The target is the catalytic chain of ferredoxin-thioredoxin reductase: MIESYSDSFVAMKKFAETYAKRTNTFFCNDLSITQIVLEGLAKHKDEYGAPLCPCRHYDDKSEEVASTYWNCPCVPMRERKECHCMLFLTKDNEFAGSSQTL

The starting binder is a nanobody, numbered sequentially along its chain: EVQLLESGGGLVQPGGSLRLSCAASGFTFRIYFMSWVRQAPGKGPEWVSGIDRYGDYSYYADSVKGRFTISRDNSKNTLYLQMNSLRAEDTAVYYCARSILWPGIENIDYRGQGTLVTVSS

The two are predicted to dock like this:
């Protein structure tokens, strides 16, 4: 059977590829980590209506979605290129790969 | 092959303390979120505590907050759980677990065989 990706995953993949290029950041040198993170973002988008970061603890995900702070691209990433998921890595990060496409 | 080997469990009286260790091998330890999950007899698994890949952020279930402390030493590939003020309801098999995403039960991709903690008079 051909594995199908959800609409949300496809949207998150396209977003991540575009955003990495715009911000001069790179996916992890292990792209399986990139895949897992995009799946987590897609799951949160489907379940909560926004791509809430899947790499943080939340007491109430609906409230966090409403606050927008941790919706990808989160405020720490937008302000200082700080990605807790290792999705968008600056070139000097030891885990940064060379790829901006999955 | 990935291995997570828990140790430090045993029999302890209520109010006592134990320190659990988890030795990791076969993977790059410092890229994973780590967690402790416990399973009491006849119950489903319960997430206890998690710690980020750098050891900067740690989180606890309400039932253990203030009594347990999770930590990691990335130079030794080891995860720890300091358990203080133990209660009978803390009796369970404790498992060390890893994940790429924030660790909930559903995000764990590997766990060890566990170490039994029994809190009893």
């Amino acid at each position: 059977m051909i594995e199908s990706y959800s609409d949300s995953f496809v949207a998150m993949k396209k977003f991540a590829e575009t955003y990495a290029k715009r911000t001069n950041t790179f996916f992890c040198n292990d792209l399986s980590i990139t895949q897992i993170v995009l799946e987590g973002l897609a799951k949160h988008k489907d379940e909560y209506g926004a791509p809430l970061c899947p790499c943080r603890h939340y007491d109430d995900k609906s409230e966090e979605v409403a606050s927008t702070y941790w919706n990808c691209p989160c405020v720490p990433m937008r302000e200082r290129k700080e990605c807790h998921c290792m999705l968008f890595l600056t070139k000097d990060n030891e885990f940064a790969g060379s790829s901006q496409t999955l | 092959e990935v291995q997570l080997l828990e140790s430090g469990g045993g029999l302890v009286q209520p109010g006592g303390s134990l320190r659990l260790s988890c030795a990791a091998s076969g993977f790059t330890f410092r890229i994973y979120f780590m967690s402790w999950v416990r399973q009491a007899p006849g119950k489903g698994p319960e997430w206890v505590s998690g710690i980020d890949r750098y050891g900067d952020y740690s989180y606890y279930a309400d039932s253990v907050k203030g009594r347990f402390t999770i930590s990691r030493d990335n130079s030794k590939n080891t995860l720890y759980l300091q358990m203080n003020s133990l209660r009978a309801e803390d009796t369970a098999v404790y498992y060390c677990a890893r994940s790429i995403l924030w660790p909930g039960i559903e995000n764990i991709d590997y766990r060890g065989q566990g170490t039994l903690v029994t809190v009893s008079s």

All structures and changes in binding described here are computed predictions, not measurements.

## Design 1: R30K and Y59F

The binder's R30, in CDR1, forms a salt bridge with target E94 and rests on target F95, while its Y59, in CDR2, lies against target H57. In the presence of R30K and Y59F, predicted binding appears diminished, so the starting design remains the running best.

Both new residues keep these contacts, which leaves the loss unexplained. Arginine's broad guanidinium group or tyrosine's hydroxyl may matter, but the paired mutations cannot show which.

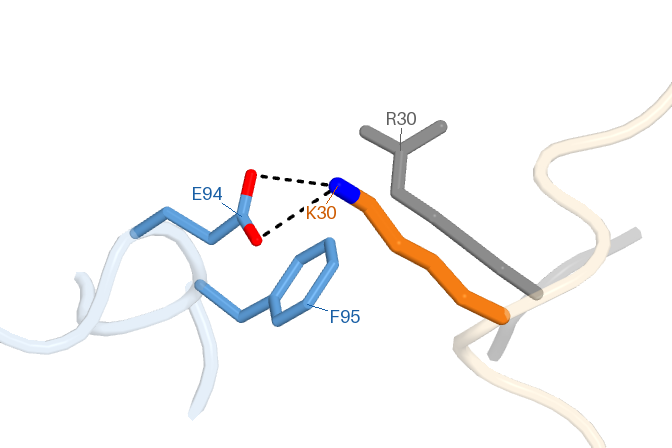
R30K beside target E94 and F95, with the old side chain gray, the new one orange and target residues blue. The close-ups each come from a single predicted structure, whose polar contacts are dashed; only those that persist from model to model count as bonds in the text.

## Design 2: R53K

In CDR2, R53 hydrogen-bonds to the backbone of target H84 and leans on target M86. Once R53K is made, the modelled interaction is undermined, and the mutation is dropped.

Lysine keeps the hydrogen bond but loses the contact with target M86. A positive charge alone seems insufficient here; arginine's longer reach and flat end probably let it serve both partners at once.

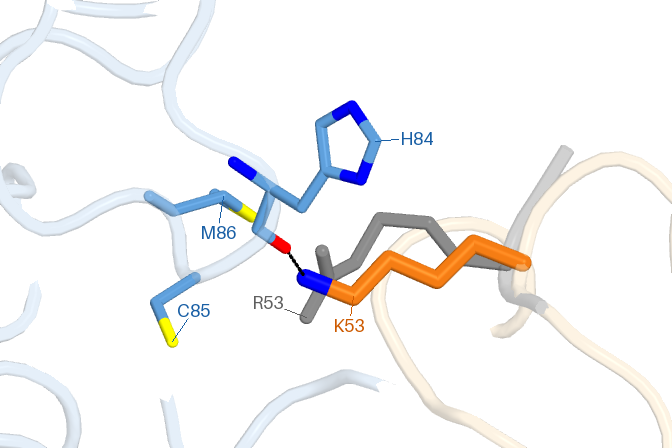
R53K with target H84, C85 and M86.

## Design 3: I100L and W102F

In CDR3, I100 meets the target's helical residues I33 and I36. Nearby, the binder's W102 makes a backbone-to-backbone hydrogen bond with target P54 and covers target C55, R56 and H57. What I100L and W102F do is reduce predicted binding, and neither is kept.

L100 only grazes target I33, and F102 retains only target C55. New contacts, from binder W47, Y57 and Y59 to target H57, H84 and R56 respectively, apparently cannot offset the loosened CDR3.

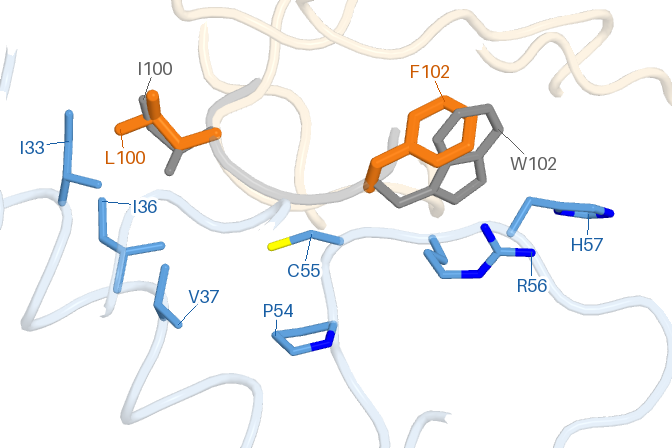
I100L and W102F with target I33, I36 and P54 through H57.

## Design 4: R30K and F33Y

Both mutations fall in CDR1, where R30 engages target E94 and F95, and F33 sits against target C55. The modelled interface after R30K and F33Y is plausibly less stable, and the running best stands.

K30 preserves arginine's contacts, while Y33 keeps its packing and adds a hydrogen bond to the backbone of target C55. The contacts thus offer no explanation. Lysine may be costly, or the new bond may not repay stripping water from the hydroxyl.

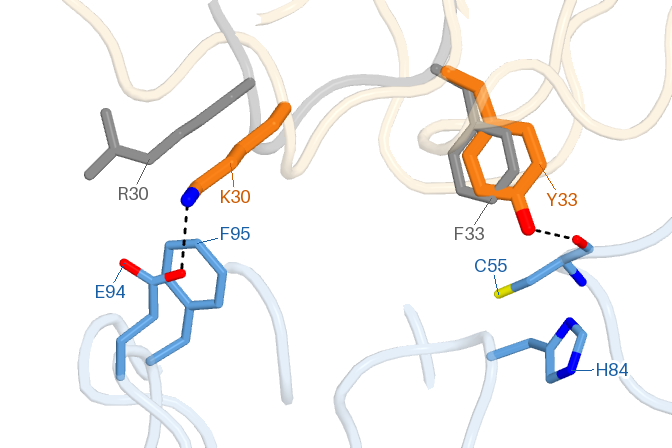
R30K and F33Y with target C55, H84, E94 and F95.

## Design 5: R53I and W102Y

The binder's R53 holds target H84 and M86, and its W102 spans the target loop from P54 to H57. What R53I and W102Y produce is much weaker predicted binding, and both are discarded.

No reliable bound arrangement emerges, so the new contacts are unknown. Isoleucine's side chain cannot donate a hydrogen bond and tyrosine offers less surface than tryptophan; either could contribute.

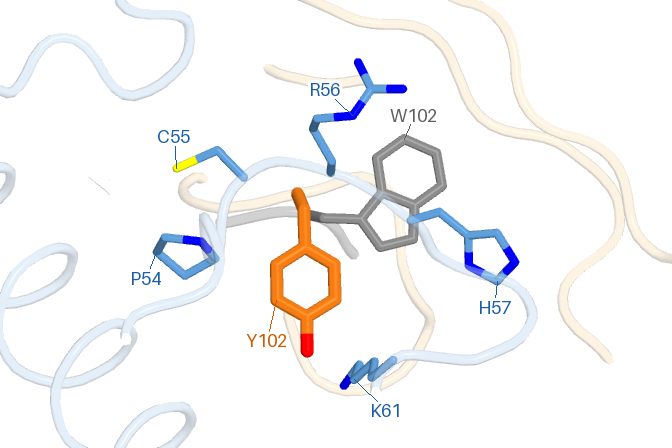
W102Y with target P54 through H57 and K61.

## Design 6: I100V and W102F

The binder's I100 touches target I33 and I36, and its W102 lies along target P54 through H57. In the presence of I100V and W102F, predicted binding appears essentially unaffected, and the starting design stays the running best.

Both smaller residues retain the original contacts, including the backbone hydrogen bond. Design 3 differs only in having leucine at position 100, which suggests that the target helix prefers a side chain branched close to the backbone, as valine and isoleucine are.

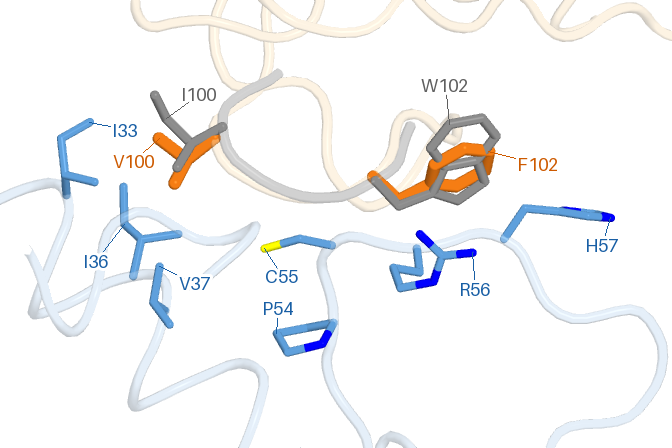
I100V and W102F with target I33, I36 and P54 through H57.

## Design 7: R30W and I100L

The binder's R30 pairs with target E94 and touches target F95, while its I100 rests on target I33 and I36. Once R30W and I100L are made, the predicted interaction is severely undermined, and neither is retained.

The binder cannot be placed with confidence. Tryptophan has no charge for a salt bridge, and leucine is already suspect at position 100, so two parts of the interface may be suffering together.

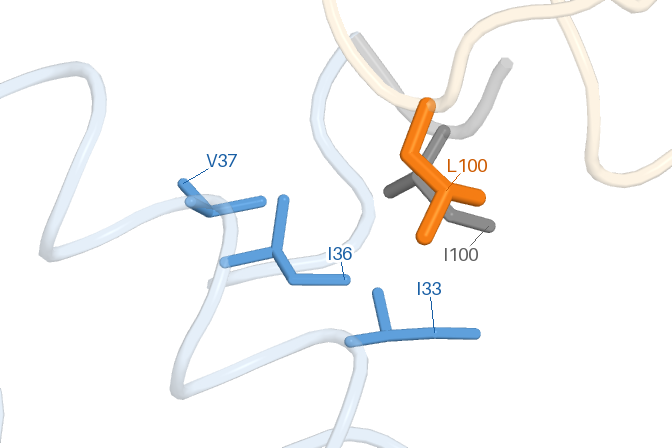
I100L with target I33, I36 and V37.

## Design 8: R53P

Proline replaces the binder's R53, which bonds to the backbone of target H84 and contacts target M86. What R53P does is sharply reduce computed binding, and it is set aside.

The bound structure is too uncertain to interpret. Proline has neither arginine's reach nor a hydrogen-bond donor, and its ring may also distort CDR2. That a single mutation does this much marks position 53 as sensitive.

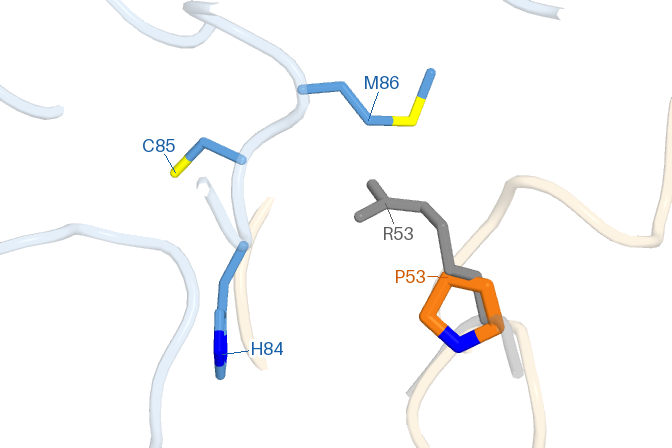
R53P, laid onto the earlier design's pose, with target H84, C85 and M86.

## Design 9: F33N and L101N

The binder's F33 covers target C55, and its L101 nestles among target I36, V37 and P54. The modelled interface after F33N and L101N is plausibly less stable, so the pair is dropped.

N33 scarcely reaches target C55. N101 keeps target I36 and P54 and hydrogen-bonds to the former's backbone, but loses target V37. Binder W47, R53 and Y57 pick up contacts with target H57, C85 and H84 respectively. Small polar amides are probably poor substitutes on these largely nonpolar surfaces.

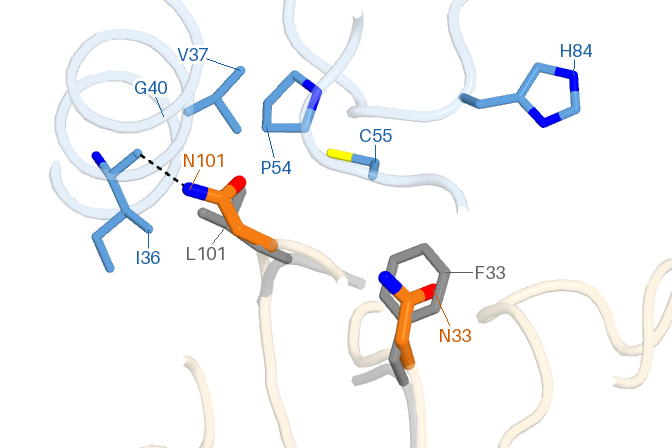
F33N and L101N with target I36, V37, P54 and C55.

## Design 10: Y59H

The binder's Y59 lays its ring against target H57. What Y59H produces is tighter predicted binding, and this design becomes the running best.

H59 keeps the packing and adds a hydrogen bond to target H57, while binder Y57 settles against target R56. Histidine carries its polar atoms within a compact ring, which likely lets it form the bond without giving up the existing contact.

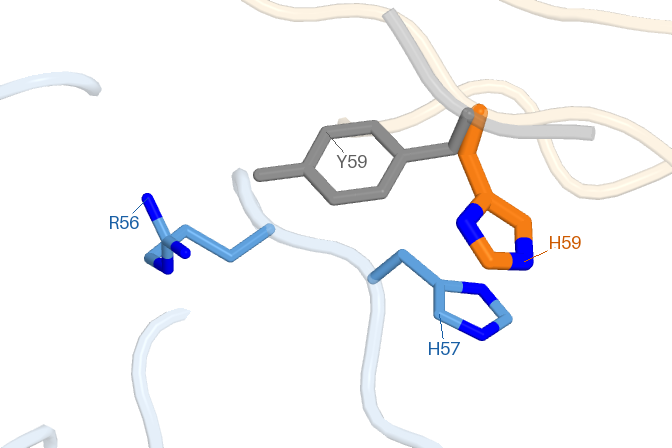
Y59H with target R56 and H57.

## Design 11: I100V and W102F

This pair returns with H59 now in the binder. I100 still touches target I33 and I36, and W102 still follows target P54 through H57. In the presence of I100V and W102F, predicted binding appears diminished, and the running best is unchanged.

The mutated positions keep their contacts, but binder Y57 parts from target R56. The pair may therefore cancel some of what Y59H brought. Mutations that are neutral in one background need not be neutral in another.

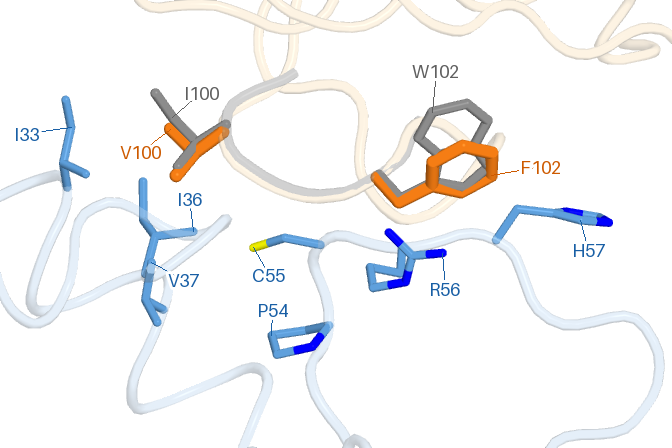
I100V and W102F with target I33, I36 and P54 through H57.

## Design 12: I31L and F33L

In the running best, I31 contacts target M86 and F95, and F33 contacts target C55. Once I31L and F33L are made, the modelled interaction is preserved much as in the running best, and neither is adopted.

L31 keeps both partners and also reaches target I33, whereas the binder's L33 only brushes target C55. A gain at one position may balance a loss at the other.

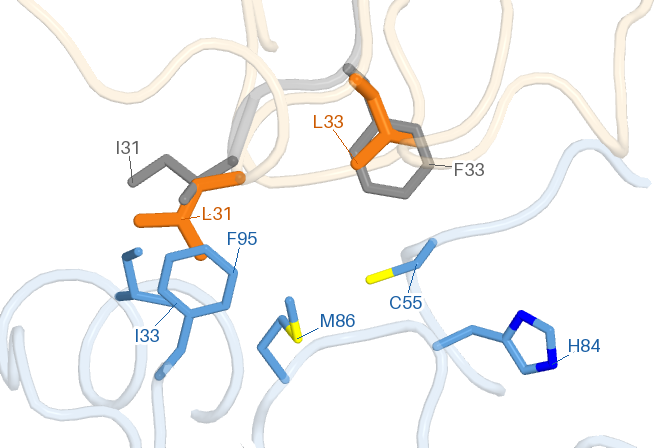
I31L and F33L with target I33, C55, M86 and F95.

## Design 13: I31M and I100V

The binder's I31 lies against target M86 and F95, and its I100 against target I33 and I36. What I31M and I100V do is boost predicted binding, and both join Y59H in the running best.

The partners are unchanged, so the contacts do not account for the gain. Flexible methionine may mould itself better to its nonpolar neighbours, and valine may fit the helix with less bulk. Neither mutation is tested alone, so the credit belongs to the pair.

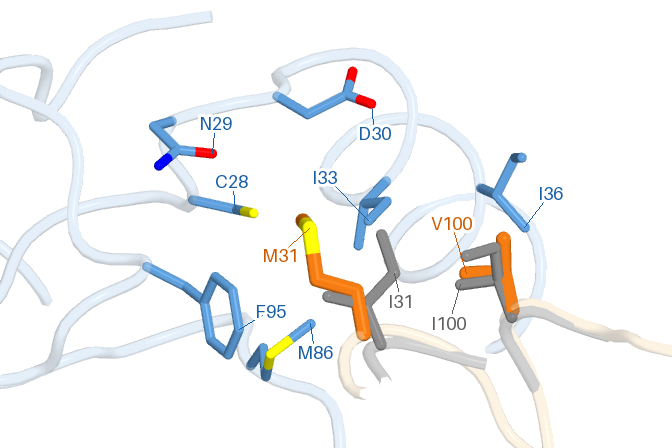
I31M and I100V with target I33, I36, M86 and F95.

## Design 14: W102M

The binder's W102 bonds through its backbone to target P54 and spreads over target C55, R56 and H57. The computed interface after W102M is plausibly less stable, and tryptophan stays.

Methionine keeps the bond and the same neighbours, although binder Y57 loses a contact with target H57. A broad, rigid ring probably supports this target loop better than a slender, flexible chain does.

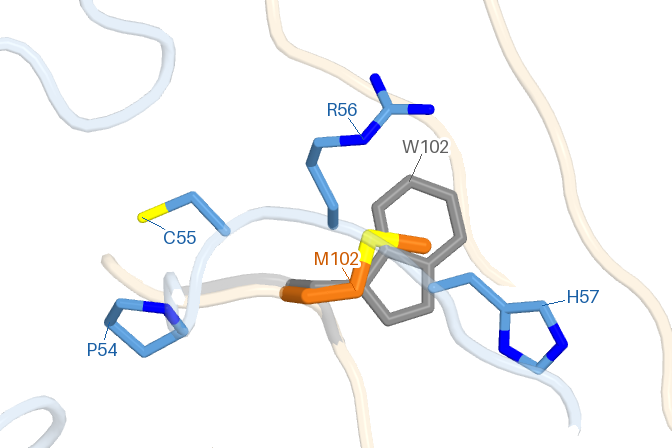
W102M with target P54, C55, R56 and H57.

## Design 15: M31A and W102G

The binder's M31 rests on target M86 and F95, and its W102 on the target loop from P54 to H57. What M31A and W102G produce is far weaker predicted binding, and both are rejected.

A31 reaches only target F95, and G102 retains only the backbone bond to target P54. The binder shifts, with its P103 meeting target H57 as its Y57 lets go. The lost side chains probably help position the binder in a way that the backbone bond cannot.

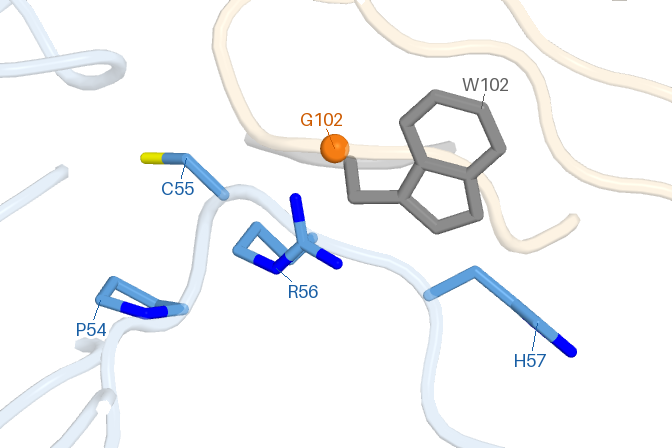
W102G with target P54, C55, R56 and H57.

## Design 16: Y54G and Y57F

In CDR2, Y54 skims target F95, and Y57 lies against target R56 and H57. In the presence of Y54G and Y57F, predicted binding appears enhanced, and both enter the running best.

Neither new residue makes a lasting contact with the target, so direct interactions do not explain the improvement. Glycine may relax the loop beside binder R53, or removing the hydroxyl at position 57 may lower the cost of shedding water. The two effects cannot be separated here.

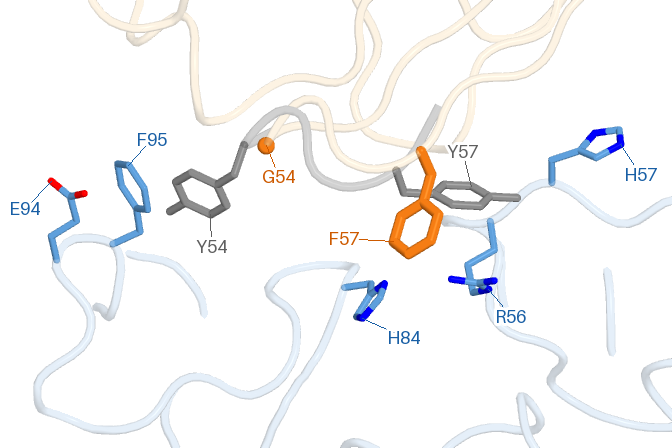
Y54G and Y57F with target R56, H57 and F95.

## Design 17: F33V

The ring of binder F33 presses against target C55. Once F33V is made, the predicted interaction is undermined, and phenylalanine is retained.

Valine has no persistent target contact, although binder R53 gains one with target C85. Position 33 seems to need reach as well as nonpolar character, in keeping with the faint contacts made there by asparagine and leucine.

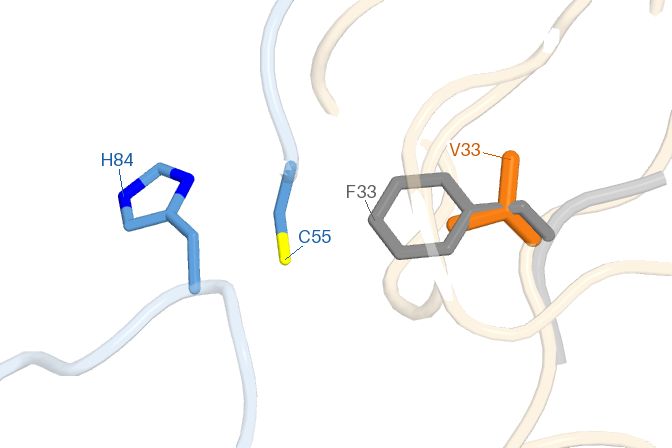
F33V with target C55 and H84.

## Design 18: R53L

The binder's R53 still donates a hydrogen bond to the backbone of target H84 and lies alongside target M86. What R53L does is greatly reduce expected binding, and arginine stays.

Leucine keeps the packing and loses the bond, the reverse of lysine in design 2. Although their backgrounds differ, these two single mutations suggest that both of arginine's roles matter, with the polar one perhaps mattering more.

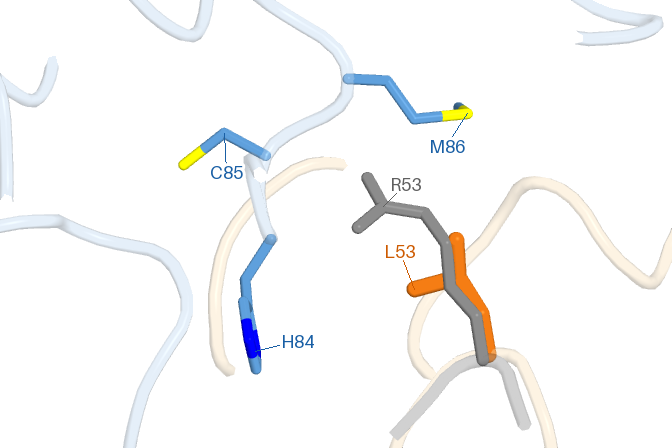
R53L with target H84, C85 and M86.

## Design 19: Y32Q

In CDR1, Y32 makes only glancing contact with target D30 and I33. The modelled interface after Y32Q is plausibly less stable, and the mutation is not kept.

Glutamine finds no steady partner on the target. So little contact is lost that the cause may be indirect: the tyrosine ring could help shape CDR1, holding binder M31 and F33 in place.

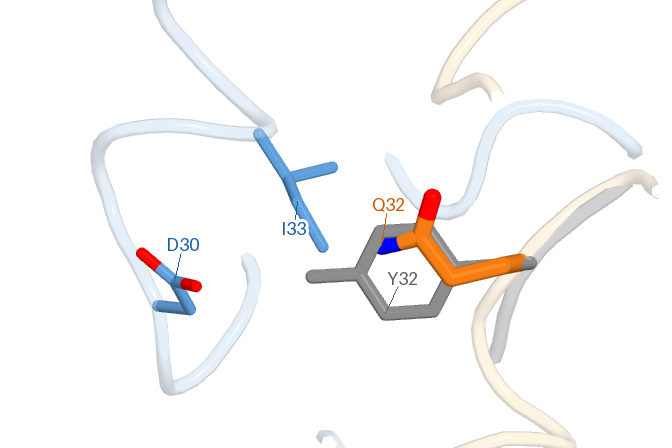
Y32Q with target D30 and I33.

## What the predictions favor

The overall best is design 16, which carries I31M, Y54G, Y57F, Y59H and I100V. Its interface is confidently modelled, and it is predicted to bind far better than the starting nanobody.

Its sequence is: EVQLLESGGGLVQPGGSLRLSCAASGFTFRMYFMSWVRQAPGKGPEWVSGIDRGGDFSHYADSVKGRFTISRDNSKNTLYLQMNSLRAEDTAVYYCARSVLWPGIENIDYRGQGTLVTVSS

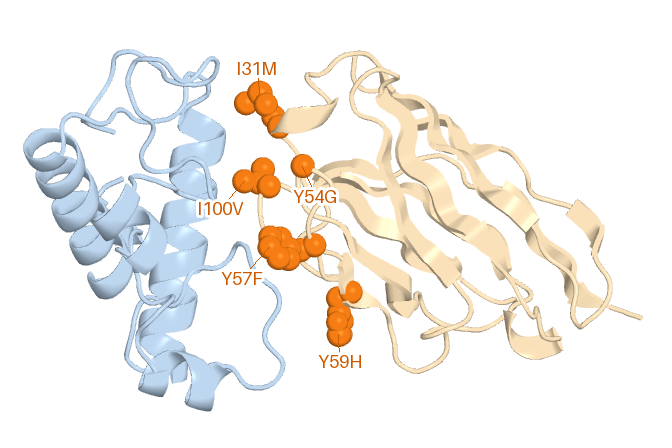
The whole final complex, with the target pale blue, the binder pale orange and side chains that differ from the start as orange spheres.

The predictions favor a binder that combines close nonpolar packing with a few well-placed polar bonds. In CDR3, that means valine or isoleucine at 100 against target I33 and I36, and leucine at 101 against target I36, V37 and P54. Tryptophan at 102 covers target C55 through H57 while its backbone bonds to target P54; phenylalanine is tolerated there in only one of the settings tried.

In CDR2, the clearest preference is for arginine at 53, which both bonds to target H84 and touches target M86. Histidine at 59 similarly combines a hydrogen bond with packing at target H57. Glycine at 54 and phenylalanine at 57 are favored as a pair, without steady contacts of their own.

In CDR1, the favored design has T28 on target F95, arginine at 30 paired with target E94, and a nonpolar residue such as methionine at 31 against target M86 and F95. It keeps tyrosine at 32, and phenylalanine at 33 to reach target C55.

The predictions argue against replacing binder R53, placing leucine at 100, giving up the aromatic ring at 102, or trading the nonpolar contact residues for tiny or polar ones. An added hydrogen bond is no guarantee of improvement: the designs that gain one at position 33 or 101 are both predicted to bind more weakly.